Designing a minibinder against the sulfurtransferase FdhD

The target was FdhD from Chloroflexota, an accessory sulfurtransferase for formate dehydrogenase. Its binding site consisted of a short beta strand and the surrounding helices and loops.

Target sequence, possibly a single domain of the protein: MADGNEQKAGRAQVRLTPEKIGHLMDLLLSVQSLYRETGGVHTSALSDGEKILIAAEDIGRHNTLDKIAGRCLLENIWPEERILLTTGRISSEMLQKAARLGASMLISRTSPSSLSIEMAEAWDVTLIGYARRDRFNVYAHAERIVNK

Starting minibinder, 74 residues: QSYEEKVEARLEEVFEKMGVSPEKRAEIYKKVYYIYFKFKGDTLTITLFDAEGNELAEAPFPNFSNLSEIEEEQ

Structure prediction before any mutation:
Amino acid sequence: MADGNEQKAGRAQVRLTPEKIGHLMDLLLSVQSLYRETGGVHTSALSDGEKILIAAEDIGRHNTLDKIAGRCLLENIWPEERILLTTGRISSEMLQKAARLGASMLISRTSPSSLSIEMAEAWDVTLIGYARRDRFNVYAHAERIVNK
Amino acid sequence: QSYEEKVEARLEEVFEKMGVSPEKRAEIYKKVYYIYFKFKGDTLTITLFDAEGNELAEAPFPNFSNLSEIEEEQ
């Protein structure tokens, strides 16, 4: 139904400073802390580069992105800048779901697979792993990380 | 070993080859905020950045297949 325009609009325009990326991970950690009180395992979030718009938790990391996609559809939430944050490992499936959501950046607290790095490069997604408030690794499309 | 220890060991190996003094290394480590792992063909280039995006060091790594933070799909 809501395919095409909304899913494509955000990818080319996202630019974040390193400090902003660290800040987004602080925000994700804050959401994860509340989630731990309920017993969930993985948390993902959609951000517009300034704040978290949607957060979802699930035992299955891939399900967190499905929940975000569902909320985007049902509530018609399609920010121009789409950044996905996650606590889970980045598999090729995670990368594929992020790209379908029109995300220009996918940022995880943990590792990407080698296949996800290849896909991120081919699909123009900035891929960041081992991300914390004060450190992260970039694996694809570092040009979206800017000074100011 | 932890991920941080593995990355640090690799950086020390590179700094040793480039002749970077221990004092300069300590200065770089205190400033590092993010690391760009650029893969091109069979080569890996690691670039270290501070929080402002300034390049602190860059080192080529002609054999990258064994970086532990990059895993095969299962």

In the starting model, binder residues 33 to 37 ran alongside the target strand F136 to Y139, while the binder's tail lay near target R89 and S114. Computation supplied both the structures and the verdict on whether each change strengthened, weakened or maintained binding; nothing was measured. Each round mutated the best design so far, and only mutations from a better-ranking variant were carried forward.

Round 1. E73L, in the binder's tail, left predicted binding unchanged. The glutamate had rested against target S91, S92 and L115 and hydrogen-bonded to S92 and S113. Leucine, whose side chain cannot form such bonds, found no lasting partner. That this cost nothing suggested the original polar contacts contributed little.

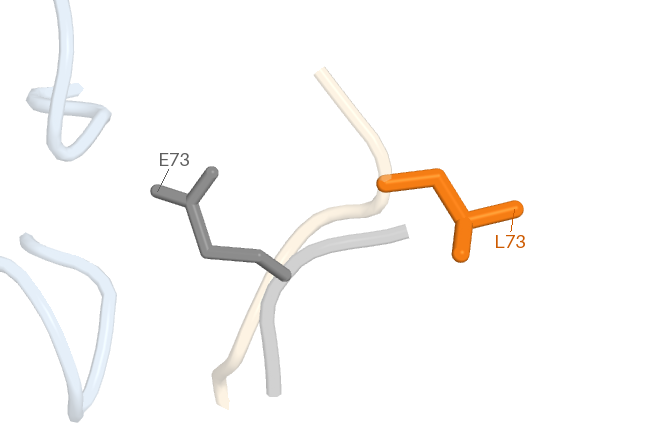
E73L is overlaid with the old side chain in gray and the new in orange; target residues are blue in the close-ups, though none is near enough to appear here. In every panel, a dashed line is a polar contact in that particular model; the text goes by what most predictions agree on, which may be fewer bonds.

Round 2. E73S put a small polar residue at the same position and was predicted to be harmless. Serine gave up the glutamate's contacts and only grazed target R89. With a greasy and a polar replacement both tolerated, the starting design appeared to ask little of this side chain.

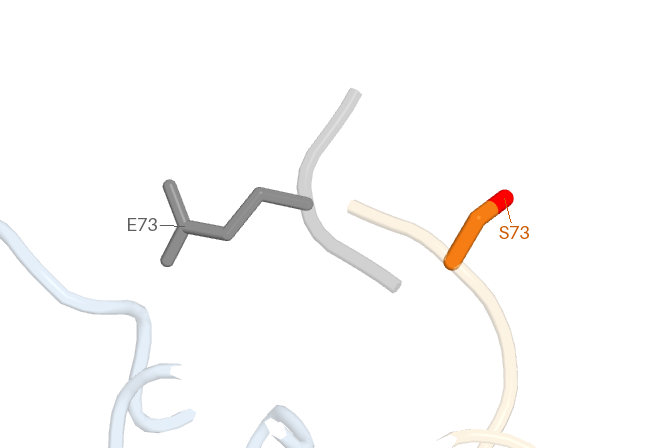
E73S is shown with the binders superimposed and no target residue within drawing range.

Round 3. F37M, in the binder's first strand, underperformed in silico. Phenylalanine had lain against target N137 and Y139 while its backbone bonded to that of V138. With methionine, the binder could not be placed reliably. A flexible chain was probably a poor substitute for a flat, rigid ring on this surface.

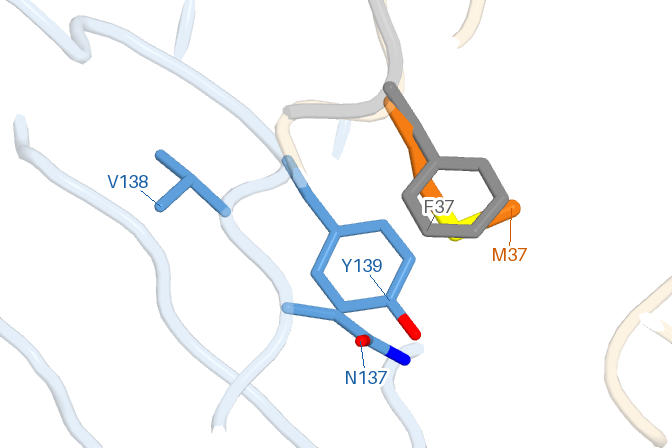
F37M is shown beside target N137, V138 and Y139.

Round 4. With I35Q, in the same strand, predicted binding was unchanged. The backbone hydrogen bonds to target F136 and V138 persisted, and glutamine added one to N137. Elsewhere, binder E4 gained a salt bridge to target R135, while binder F39 lost touch with target I117. These gains and losses may have cancelled, or may all have been minor.

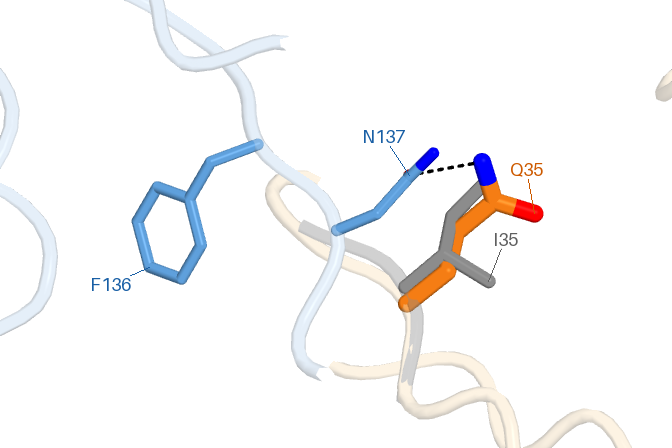
I35Q appears with target F136 and N137.

Round 5. Y34F, also in the first strand, was predicted to be very harmful. The tyrosine had nestled among target P18, F136, V138 and I145, and removing just its hydroxyl left no trustworthy model of the complex. No hydrogen bond from that hydroxyl to the target had been seen, so the contacts did not explain the large drop.

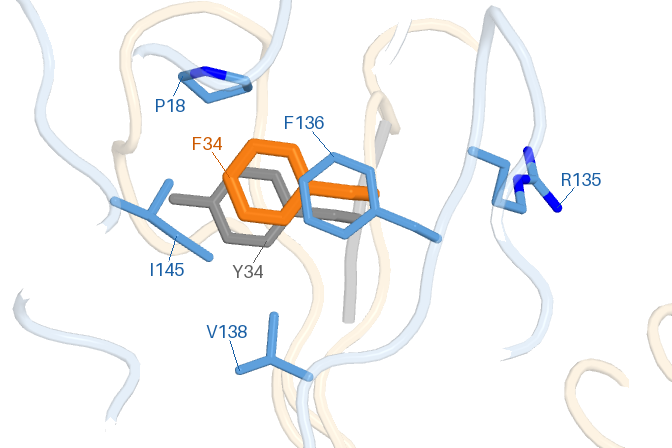
Y34F is laid onto the earlier pose, among target P18, R135, F136, V138 and I145.

Round 6. Y3L and E69R, in the binder's first and third helices, together ranked about level with the starting design. Y3 had contacted target Y130 and hydrogen-bonded to N137, whereas leucine merely brushed Y139. E69 had only skimmed target S111 and Y130, and arginine made no consistent contact. Neither original side chain seemed essential, although opposing effects could have been hidden.

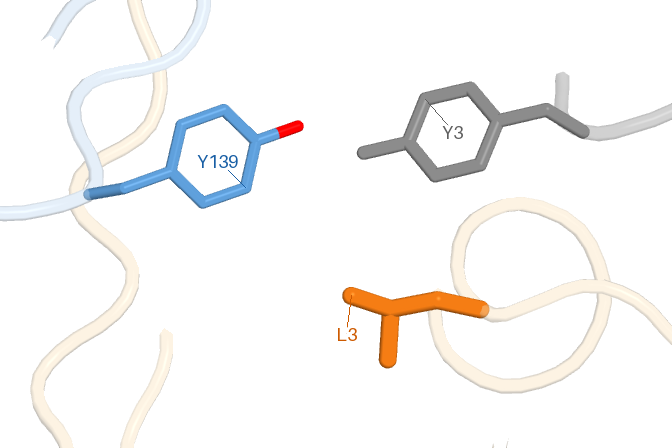
Y3L is shown in an overlay near target Y139.

Round 7. F37M combined with the loop mutation E52K ranked worse. Binder E52 had made only glancing contact with target N147, while F37 had covered N137 and Y139. The variant's placement was uncertain, as in round 3. Losing the ring was a sufficient likely cause, and the charge reversal did not rescue it.

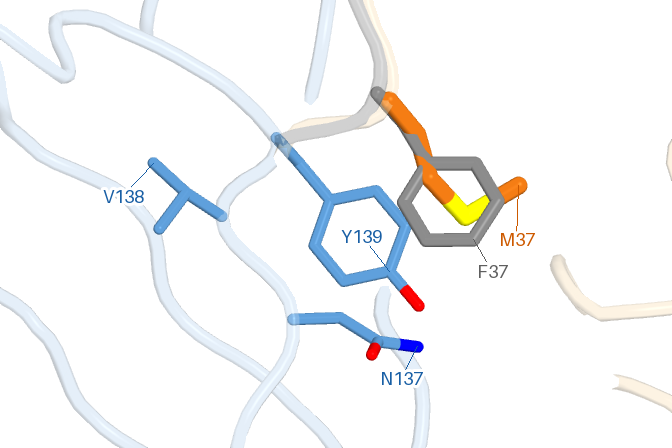
F37M, one mutation of the pair, is drawn with target N137, V138 and Y139.

Round 8. E71I, in the binder's third helix, was predicted to stabilize the complex. Glutamate had formed a salt bridge with target R89 and a backbone hydrogen bond with S114. Isoleucine instead settled against target P112, I117 and Y139, its backbone bonding to Y130. Covering this largely nonpolar patch was probably worth more than a charge pair that had to compete with water. The variant became the best design so far.

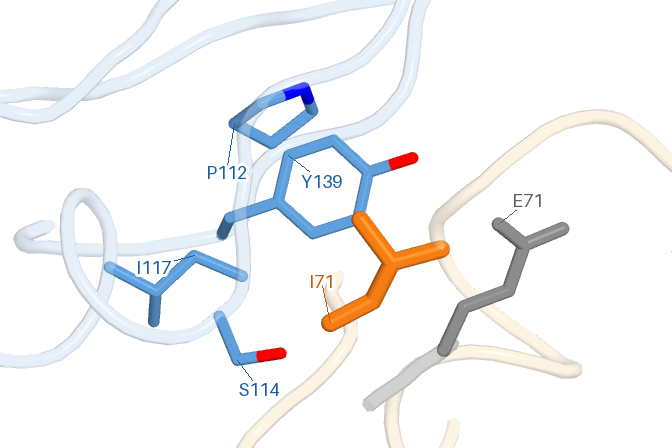
E71I is overlaid beside target P112, S114, I117 and Y139.

Round 9. The strand mutations Y33V and I35M were together predicted to be harmless. Valine lost the tyrosine's packing against target P18, D134 and F136 and its hydrogen bond to the R133 backbone, and binder Y34 lost contact with target V138. Both mutated positions nevertheless kept their backbone bonds to the target strand, suggesting that pairing mattered more here than side-chain identity.

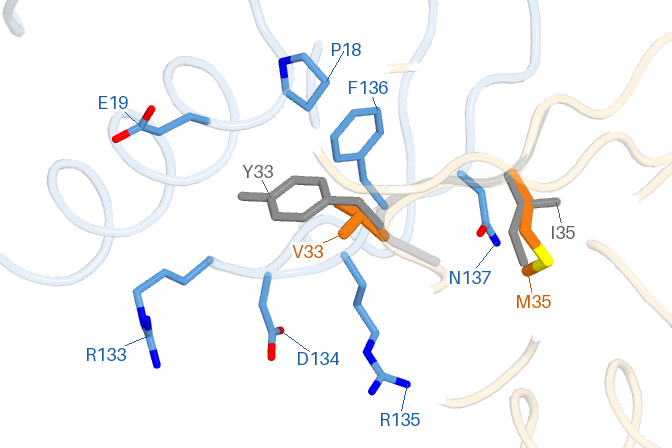
Y33V and I35M are shown with target P18, E19 and R133 through N137.

Round 10. F37L ranked far worse than the best design so far. Where phenylalanine had engaged target N137 and Y139, leucine yielded no dependable binding arrangement. Since methionine had also fallen short, hydrophobicity alone appeared insufficient, and the ring's size and flatness were the likelier requirement.

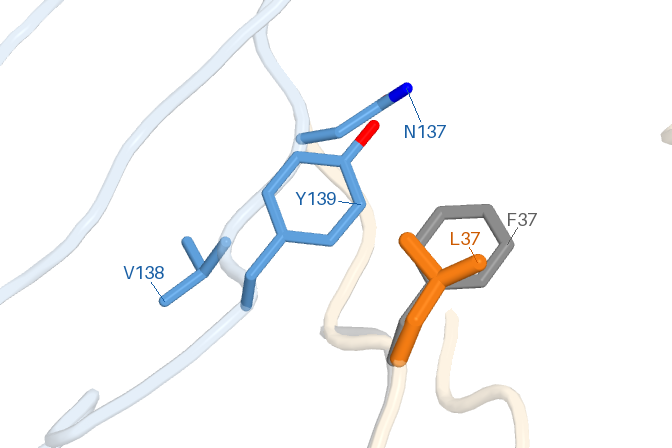
F37L appears next to target N137, V138 and Y139.

Round 11. The variant with Y3A and V7F, both in the first helix, outperformed the best design so far in silico by a wide margin. Alanine gave up the tyrosine's contacts with target N137 and only grazed Y130, while position 7 had no stable target contact before or after. The gains lay elsewhere: binder E4 now leaned on target Y130, binder E72 hydrogen-bonded to target S114, and the backbone of binder E73 bonded to target S111. The binder may have reseated itself, but neither mutation could be credited alone. Both were kept.

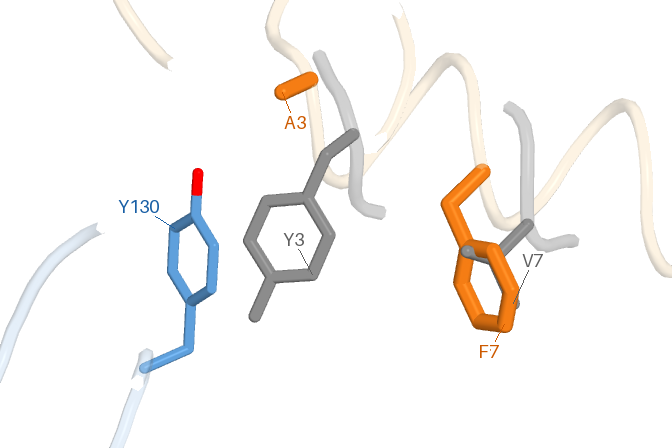
Y3A and V7F are shown in an overlay with target Y130.

Round 12. Y36I, in the first strand, improved predicted binding and was carried forward. Isoleucine touched the same target residues as tyrosine had, V138 and A142, so the contacts alone gave no explanation. Beta-branched residues favor strands, and a compact nonpolar one may also have fitted these small hydrophobic partners more neatly.

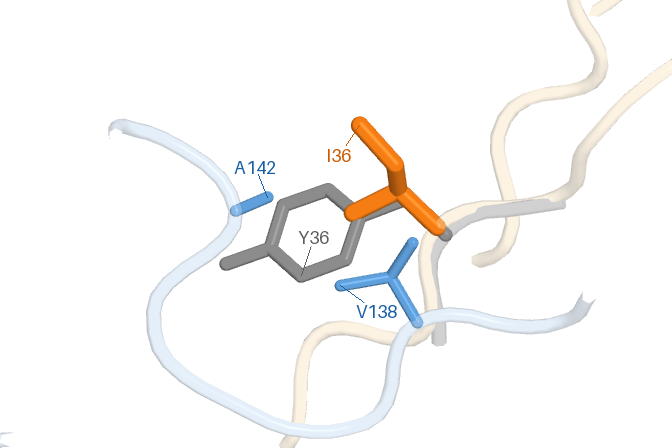
Y36I is drawn beside target V138 and A142.

Round 13. E72L, in the tail, was predicted to destabilize the complex. Glutamate had touched target S113 and hydrogen-bonded to the backbone and side chain of S114. Leucine lay against target P112, S114, I117 and Y139, overlapping the patch used by binder I71. That neighbor lost its P112 contact and Y130 bond, and binder E73 lost its backbone bond to target R89. The leucine seemingly sacrificed useful polar bonds only to compete with I71.

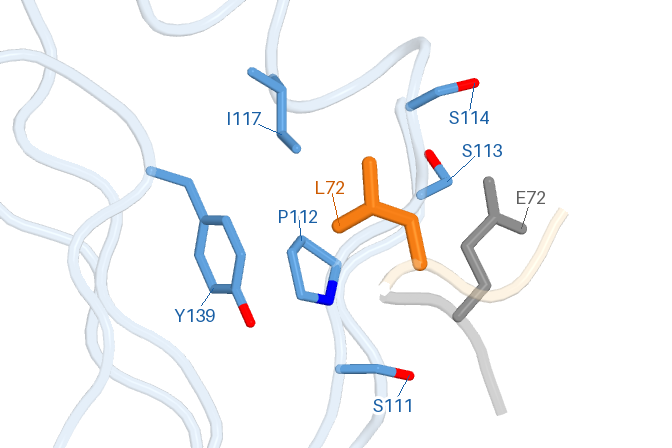
E72L is shown with target S111 through S114, I117 and Y139.

Round 14. Predicted binding was unchanged by Y33L. Leucine retained the packing against target P18 and D134 and the backbone bond to F136, but dropped the packing against F136 and the bond to R133. As in round 9, the tyrosine appeared dispensable while the strands stayed paired.

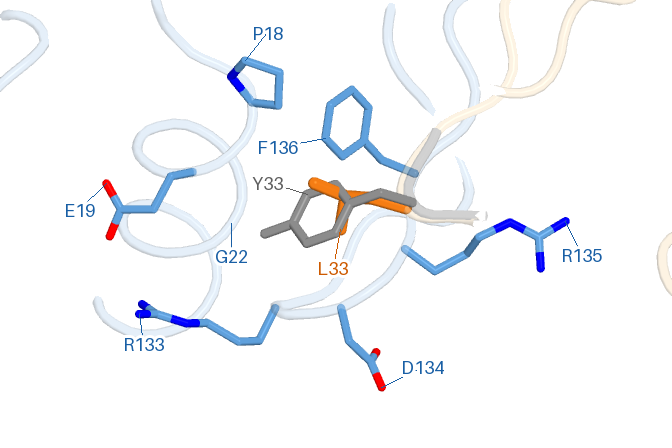
Y33L appears among target P18, E19, G22 and R133 through F136.

Round 15. E72N underperformed in silico. The shorter, neutral asparagine lost the bonds to target S114 and only brushed R89 and P112. Binder I71 also parted from target I117 and Y130, and binder E4 lost its salt bridge to target R132, although binder Q74 gained contact with target R89. Together with E72L, this suggested that the glutamate helped hold the neighboring residues in place.

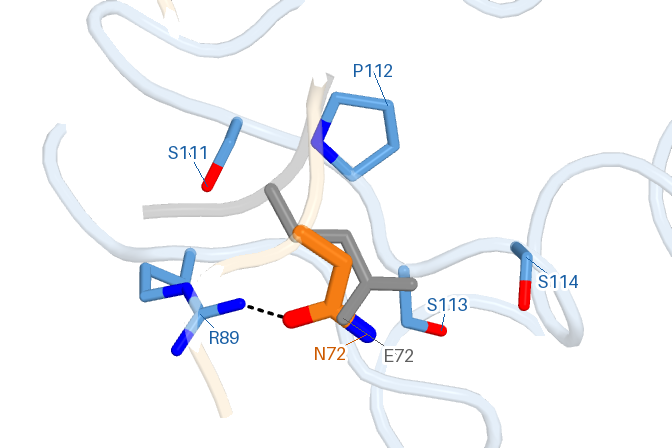
E72N is drawn with target R89 and S111 through S114.

Round 16. Y33V paired with the loop mutation G53N sharply reduced predicted binding. The binder shifted, and V33 lost the backbone bond to target F136, just skimming V138 and Y139. G53 had lightly touched target N147, whereas asparagine had no regular partner. Binder E4 and I71 both lost their hold on target Y130, and I71 left target I117. Because Y33V had been tolerated in round 9, suspicion fell on G53N, perhaps because the loop needed glycine's flexibility. However, the background differed and G53N was never tested alone.

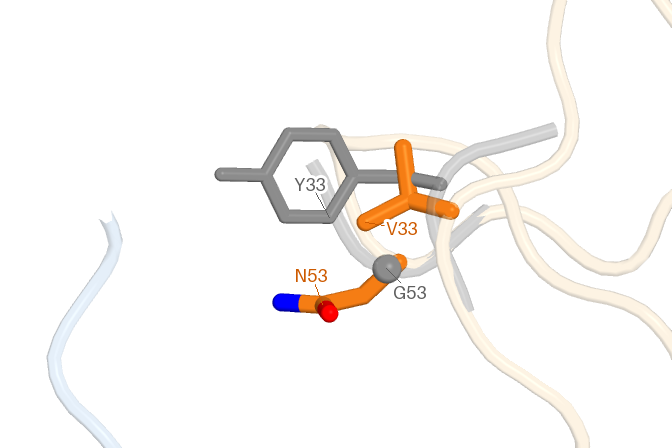
Y33V and G53N are shown in an overlay, with no target residue close enough to draw.

The best design overall carried Y3A, V7F, Y36I and E71I. It ranked far better than the start, and its interface was predicted with confidence.

Final sequence: QSAEEKFEARLEEVFEKMGVSPEKRAEIYKKVYYIIFKFKGDTLTITLFDAEGNELAEAPFPNFSNLSEIIEEQ

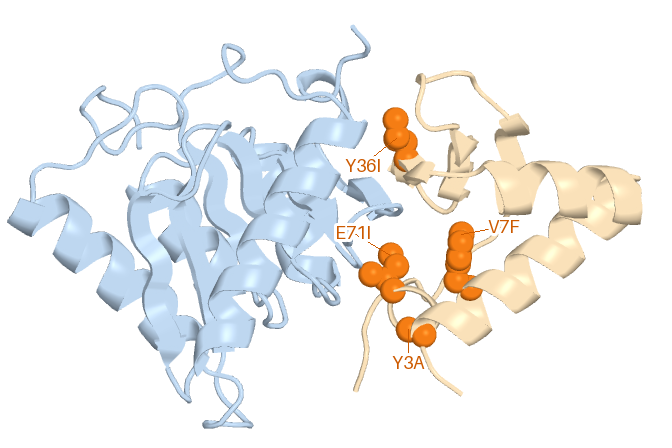
The final complex is shown with the target in pale blue, the binder in pale orange and the mutated side chains as orange spheres.

Against this target, the predictions favored a binder strand whose backbone at positions 33, 35 and 37 paired with target F136 and V138. Side chains at 33 and 35 could vary as long as that pairing held. The binder's other strand positions were more selective: tyrosine at 34 against target P18, F136 and I145, isoleucine over tyrosine at 36 against target V138 and A142, and phenylalanine at 37 against target N137 and Y139.

Beyond the strand, they favored a hydrophobic residue at binder position 71 on target P112, I117 and Y139, next to a glutamate at 72 bonding to target S114. In the first helix, they preferred A3 and F7 as a pair, with binder E4 reaching target Y130 and R132. The changes to avoid were removing the hydroxyl of binder Y34, trading the F37 ring for a nonaromatic chain, giving up the hydrogen bonds of E72 and, less certainly, replacing G53.